Mutating an antibody against a Coriobacteriales PF08876 domain protein

An arginine stands on one helix of the PF08876 domain protein from Coriobacteriales, offering a binder a positive charge, hydrogen bond donors and a long side chain to lean against. Here an antibody Fv, made of heavy and light variable domains, is placed over that helix and mutated trial by trial. All the complexes are modeled, and the binding outcomes are predictions drawn from them rather than measurements.

Target sequence: MSRTEKEMQESRQVPLTDFYLPALRDIPDVGLLLEQTCRLINGYLDPLGSVRLTPSMISNYVKQDIIDRPIKKLYYRNHVCDLIFVAIAKTVLQLDDIRSLLELQRAQYTREVAYQSFIELFSAAIKGTESISIDEDSELRQLLCELVSCCANQIHLEQRIRFILDKQSQGESA

Starting design: VH: QVQLQQSGAELMKPGASVKISCKATGYSFIGKLMEWVKQRPGHGLEWIGEIYPADGDTNYNEKFKGKATFTADTSSNTAYMQLSSLTSEDSAVYYCARINYYSPPTSSYWGQGTSVTVSS VL: DIKMTQSPSSMYASLGERVTITCKASQDTVSLLSWFQQKPGKSPKTLIYRADVLEDGVPSRFSGSGSGQDYSLTISSLEYEDMGIYYCLQLLHIPLTFGSGTKLEIK

Folding the sequences together gives this model.
Amino acid sequence: MSRTEKEMQESRQVPLTDFYLPALRDIPDVGLLLEQTCRLINGYLDPLGSVRLTPSMISNYVKQDIIDRPIKKLYYRNHVCDLIFVAIAKTVLQLDDIRSLLELQRAQYTREVAYQSFIELFSAAIKGTESISIDEDSELRQLLCELVSCCANQIHLEQRIRFILDKQSQGESA
Amino acid sequence: QVQLQQSGAELMKPGASVKISCKATGYSFIGKLMEWVKQRPGHGLEWIGEIYPADGDTNYNEKFKGKATFTADTSSNTAYMQLSSLTSEDSAVYYCARINYYSPPTSSYWGQGTSVTVSS
Amino acid sequence: DIKMTQSPSSMYASLGERVTITCKASQDTVSLLSWFQQKPGKSPKTLIYRADVLEDGVPSRFSGSGSGQDYSLTISSLEYEDMGIYYCLQLLHIPLTFGSGTKLEIK
């Protein structure tokens, strides 16, 4: 294998093998202000690169009824869970579709079950491991598996593009 | 190999402006926050603010609003901090840093520091 | 602004001793807290992030603990190379704030 082939193979192998999202119980439920909520979530998402939120994005999601209103301006665990889902899903879906998908999930699952299922599926997809088998009688679960696969592919593609561009910038400055 | 390479020491007069550069290599510059930190002898470390290079979004410590201005050039993977209206209080070592605070597989890195000396 | 009260401000310890440095935040930082080491004339080096996770390449004699407002850095068996100044940093509340530092010297 030539040096150039090894370098290309290494760039294709920038999967996030150690990446994980917090389990539900590890998400604080102490009530956070908008800015603090944004920083906490962006800390969780940092390894994904440009997957992040701004305070104005979070405010917009509340205004559009995508996530629940904060309680006396404070954001709690359930807000954080839904915001993590929105931040990742918006890499491939429009906000109206994200709202509809959250409503479908809430009709069938508790937030705990929906969140834990989502982070398990997304973790497998972003690490490059095979997804859990899809139950043919669960149209929503099949849809979620497809969603996380698309999100993971989009994120990997973006990181690969950035890796190539960063190598070119290093070569030009040398 | 991750490296943050800062521009060299600066000797400045009061009232002048200085622009410090921080060139990033070995990671995705665009997708990571860049922090700026001030250190004066006897005053420890003080956070100036941060920039997200992908969209230029910034957060400044209120103490440094009007003093510091951050920019980023994504084509050269270089972050900049401009300090304006220099006084002796601005004499310090200034660092750029990438600070990991939650999720692997990230690592934290600090530039080597840029000494700014303001004298009449 | 969140005040980070770091203790002690300086200390002397012998080789092989267990050393503990504490950092108390004026508000809950939800474990978004890092520890740094700075040797004379050098840049800071990150030791710990998320209160208790070692950065790559940091010796296992270093450990972090704590949550909420109270955090600790421990060196299980002090070595000569551990001399320097140690800082905590909270990363939740804007502006980000450092502790005042702990100077560690070896007898």

Numbering runs sequentially along each chain, without an antibody numbering scheme, and residues labeled heavy or light belong to the binder. The arginine is target R39, which begins in a salt bridge with heavy E50 and a hydrogen bond with the backbone of light L91. The CDR-H3 loop lies across target G43 and Y44, heavy K32 pairs with target D46, and CDR-L3 meets target E35 and Q36. This design is the first running best, and each trial is built on the running best and compared with it.

Trial 1, heavy E50D, is predicted to destabilize the complex severely. This CDR-H2 residue keeps its salt bridge to target R39, but heavy Y101 gives up its hydrogen bond to the arginine's backbone and engages the side chain instead. Aspartate is one methylene shorter than glutamate, so it may hold the arginine in a position that suits the surrounding residues less well. The glutamate stays.

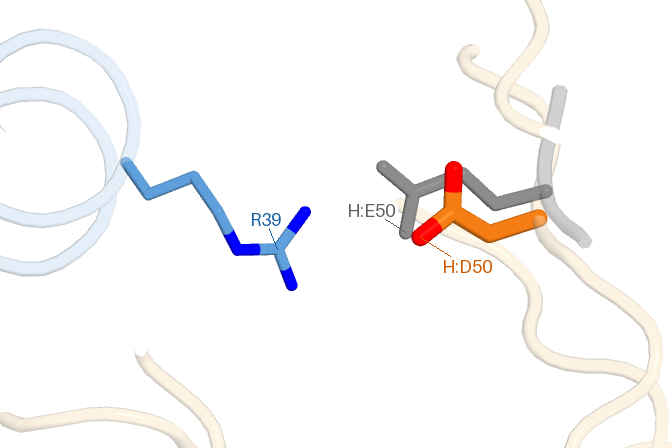
Heavy E50D beside target R39, with the old side chain in gray, the new one in orange and the target in blue. Each close-up shows one of several predicted models, with close polar atoms joined by dashes; some don't hold up in repeat predictions, and the text doesn't count them.

Trial 2 makes heavy Y102F, and the variant is expected to be a weaker binder. The CDR-H3 ring still rests against target P22, G43 and Y44, and now reaches target Y20 too. Farther away, heavy I30 loses target R162, and heavy N77 loses its hydrogen bond to target D166. Removing the hydroxyl may shift how the antibody sits, although the local contacts offer no clear explanation. The mutation is dropped.

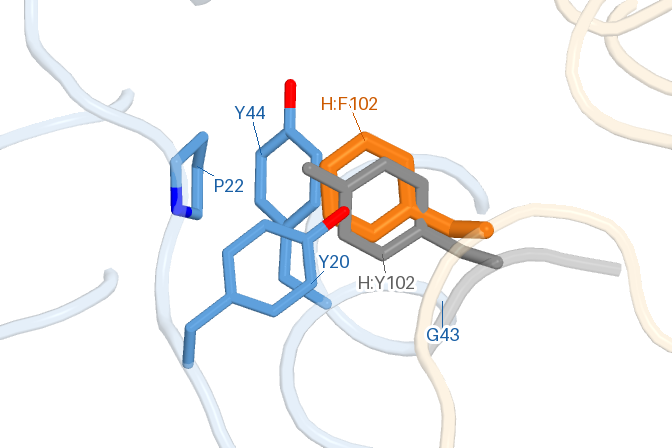
Heavy Y102F with target Y20, P22, G43 and Y44.

In trial 3, light L96F is computed to be unfavorable. The CDR-L3 leucine only grazes target R39, whereas phenylalanine presses against it, and the hydrogen bond between that arginine and the backbone of light L91 disappears. The larger ring plausibly crowds a polar interaction worth more than the added contact, and leucine is retained.

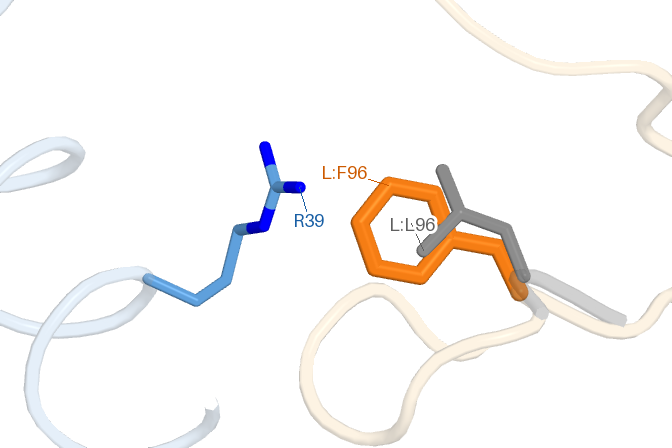
Light L96F next to target R39.

Trial 4 combines heavy F29L + heavy Y102F and is expected to give a much weaker binder. In CDR-H1, heavy position 29 loses its faint contact with target D166, while the ring at heavy position 102 keeps only target Y44. Heavy T25, I30 and N77 lose target Q170, R162 and D166, respectively, although heavy Y101 gains contact with the side chain of target R39. The penalty exceeds that of heavy Y102F alone, suggesting that heavy F29 helps support its loop, at least in this combination. Neither mutation is kept.

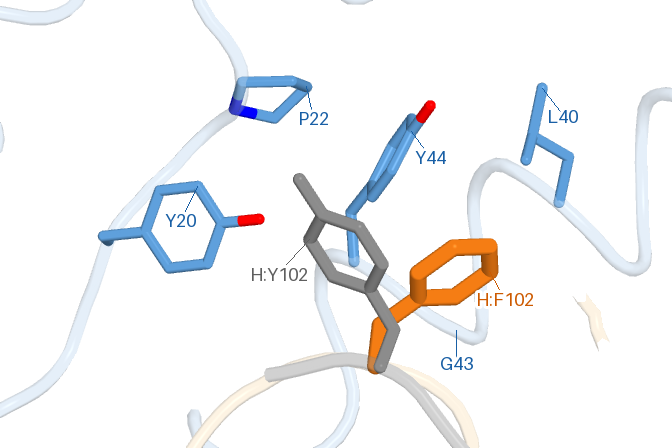
Heavy Y102F in trial 4, with target Y20, P22, L40, G43 and Y44.

Trial 5, heavy R98K + heavy P105G, is predicted to stabilize the complex. Both positions lie in CDR-H3. Heavy position 98 has no lasting contact with the target before or after, and the glycine gives up the proline's contacts with target L16 and P47. Heavy Y102 also leaves target P22, and heavy P104 leaves target D18. These losses do not explain the gain. A more flexible loop might settle with less strain, but neither mutation can be credited separately. Both enter the running best.

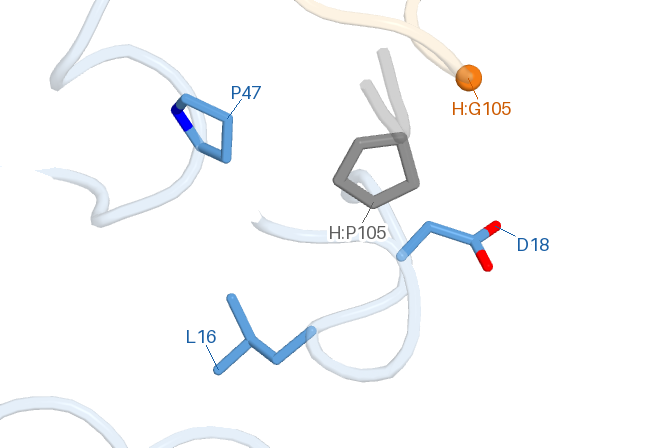
Heavy P105G with target L16, D18 and P47.

Light L91S, in trial 6, is computed to be strongly unfavorable. The hydrogen bond from this CDR-L3 backbone to target R39 survives, but heavy Y101 no longer bonds to that arginine's backbone or lies against target G43. The leucine side chain may therefore brace CDR-H3 from the neighboring chain, a job for which serine would be too small. Leucine stays.

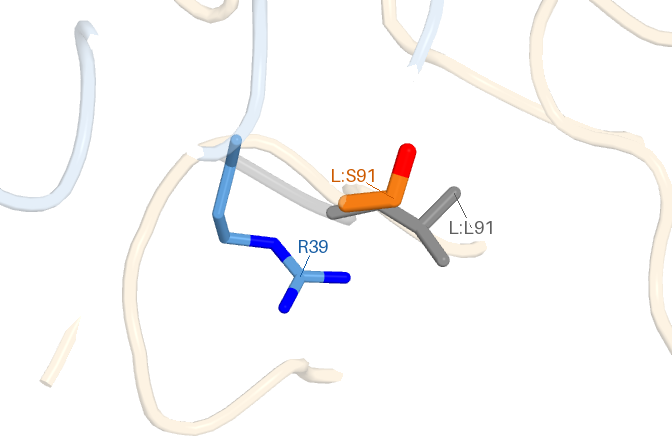
Light L91S alongside target R39.

With heavy K32Y, the trial 7 variant is expected to be a weaker binder. The CDR-H1 lysine forms a salt bridge with target D46 and a hydrogen bond to its backbone. Tyrosine touches target V14 and D46 but makes neither polar interaction. Aromatic surface seems a poor exchange for a positive charge facing an aspartate, and the lysine is kept.

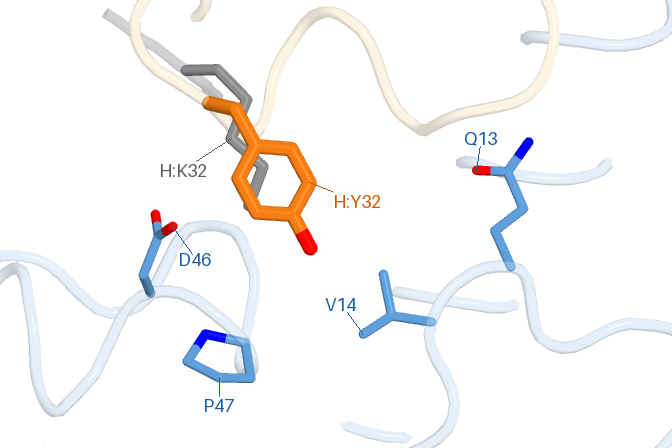
Heavy K32Y with target Q13, V14, D46 and P47.

Trial 8 makes heavy Y109L, which is computed to be roughly neutral. Neither side chain at this position near the end of CDR-H3 holds a steady contact with the target, which fits the result. Heavy Y102 picks up a contact with target Y20 to no clear benefit, and the running best is unchanged.

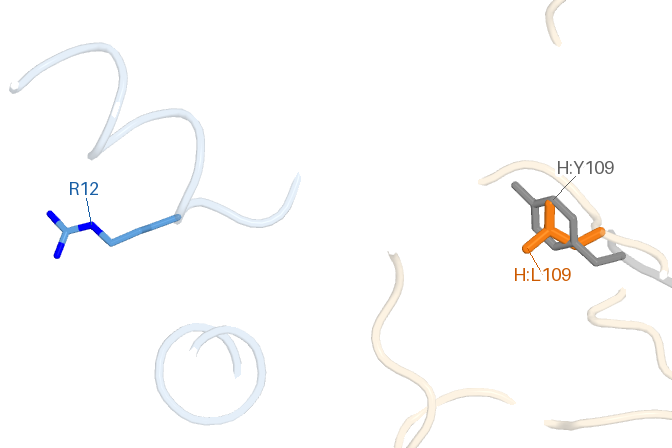
Heavy Y109L shown with target R12.

In trial 9, light H93Q is computed to be favorable. Histidine and glutamine at this CDR-L3 position both form a hydrogen bond with target Q36, so the contacts alone do not account for the difference. Glutamine's flexible amide can donate and accept hydrogen bonds, and may meet the target's amide at a better angle. The mutation is carried forward.

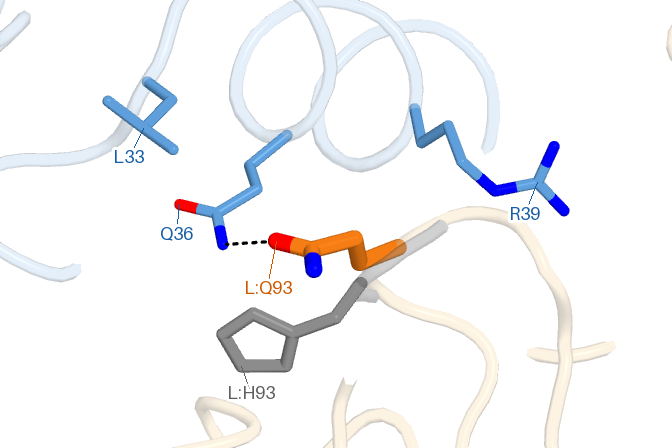
Light H93Q with target L33, Q36 and R39.

Heavy S28Y, in trial 10, is predicted to leave the complex about as stable as before. The CDR-H1 serine just brushes target R162 and D166, while tyrosine lies against target G49 and R162. The added contact may only repay the cost of holding a large side chain still. Serine remains in the running best.

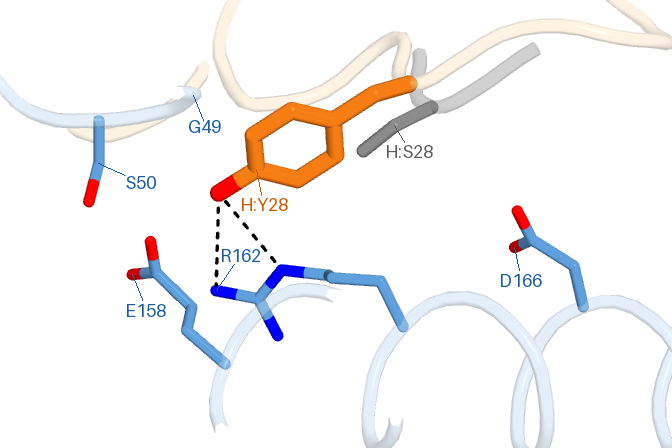
Heavy S28Y with target G49, S50, E158, R162 and D166.

Trial 11 introduces heavy S103G, which is predicted to destabilize the complex. This CDR-H3 serine hydrogen-bonds to the backbone of target G43 and sits against target P47, whereas glycine has only a glancing contact with target G43. Heavy Y101 also loses its hold on the backbone of target R39 and G43, turning to the arginine's side chain. The serine probably helps pin the loop along the helix, and it is retained.

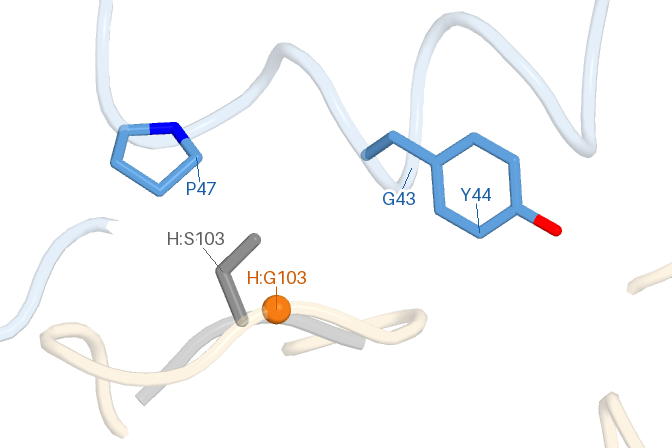
Heavy S103G with target G43, Y44 and P47.

The trial 12 pair, heavy K32R + light Q93F, is computed to be unfavorable. Arginine preserves the lysine's interactions with target D46. Phenylalanine replaces the hydrogen bond to target Q36 with simple contact, and light L96 comes to rest against target R39. The lost hydrogen bond is a plausible cause, but neither mutation is tested alone, so the blame cannot be assigned. Both are discarded.

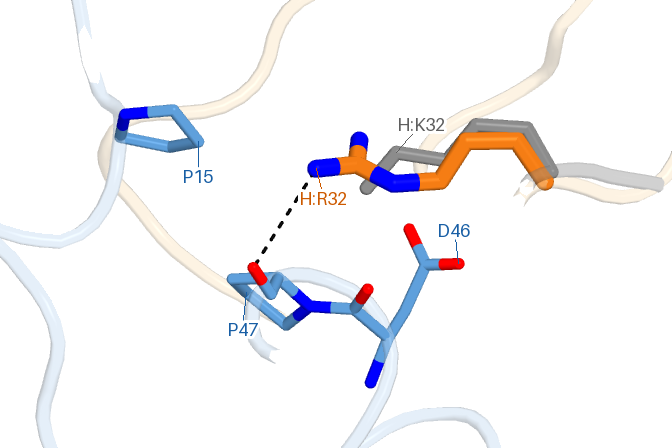
Heavy K32R with target P15, D46 and P47.

Trial 13, heavy G31Y, yields a design that is expected to be a stronger binder. The CDR-H1 glycine scarcely reaches target G49. Tyrosine spreads across target G49, S50, E158 and R162, and adds a hydrogen bond to the glutamate. It appears to fill open space between a target loop and a helix while finding a polar partner, something the tyrosine at heavy position 28 lacks. This variant becomes the running best.

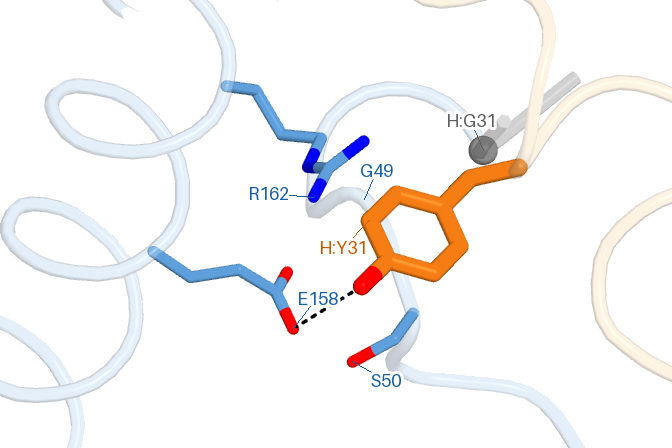
Heavy G31Y with target G49, S50, E158 and R162.

In trial 14, heavy Y101K + light L92K is predicted to destabilize the complex greatly. In the running best, heavy Y101 in CDR-H3 covers target G43 and hydrogen-bonds to the backbone of target R39 and G43, while light L92 in CDR-L3 rests on target Q36. The variant cannot be placed reliably on the target, so its contacts are unknown. Losing those side chains and adding positive charges near target R39 could both hurt, but the mutations cannot be judged separately. The pair is rejected.

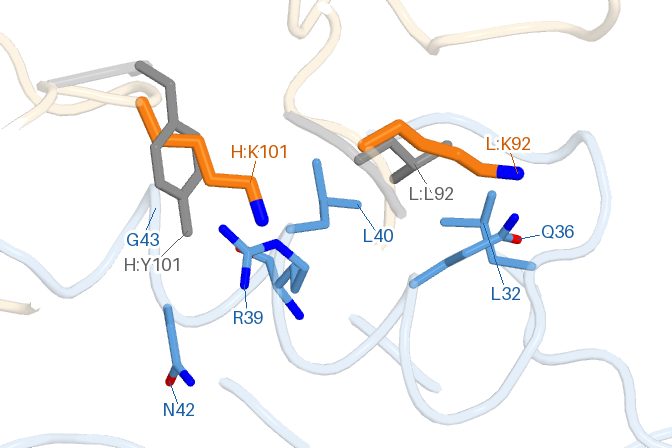
Heavy Y101K + light L92K, overlaid on the earlier design's pose, with target L32, Q36, R39, L40, N42 and G43.

The best design overall comes from trial 13 and carries heavy G31Y + heavy R98K + heavy P105G + light H93Q. It is expected to be a much stronger binder than the starting design, and its interface is modeled with confidence.

Final design: VH: QVQLQQSGAELMKPGASVKISCKATGYSFIYKLMEWVKQRPGHGLEWIGEIYPADGDTNYNEKFKGKATFTADTSSNTAYMQLSSLTSEDSAVYYCAKINYYSPGTSSYWGQGTSVTVSS VL: DIKMTQSPSSMYASLGERVTITCKASQDTVSLLSWFQQKPGKSPKTLIYRADVLEDGVPSRFSGSGSGQDYSLTISSLEYEDMGIYYCLQLLQIPLTFGSGTKLEIK

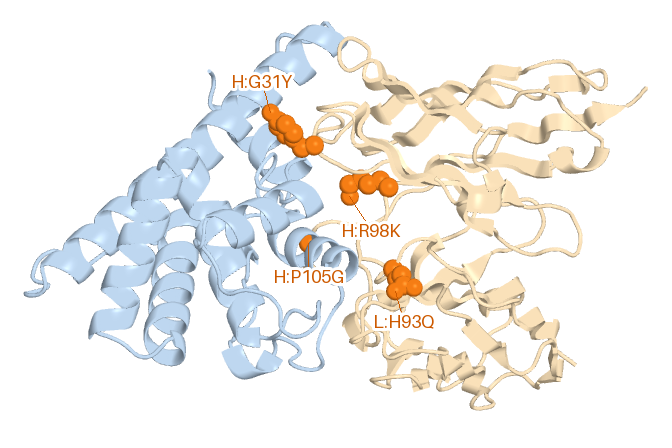
The whole final complex, with the target in pale blue, the binder in pale orange and the side chains that differ from the start as orange spheres.

Against this target, the predictions favor preserving the arrangement around target R39: a full-length glutamate at heavy position 50, leucines at light positions 91 and 96, and heavy Y101 bonded to the helix backbone. Alongside that tyrosine, they prefer heavy Y102 to phenylalanine and heavy S103 to glycine. Around this core, they favor a positive side chain at heavy position 32 for target D46, a glutamine at light position 93 for target Q36, and a tyrosine at heavy position 31 reaching target E158 and R162. Heavy K98 and G105 are favored as a pair.

The predictions argue against shortening the acid that meets target R39, crowding that arginine, or placing a pair of lysines beside it. They also discourage trading a salt bridge or hydrogen bond for aromatic bulk. A new ring is computed to help where it fills open space and brings a hydrogen bond of its own.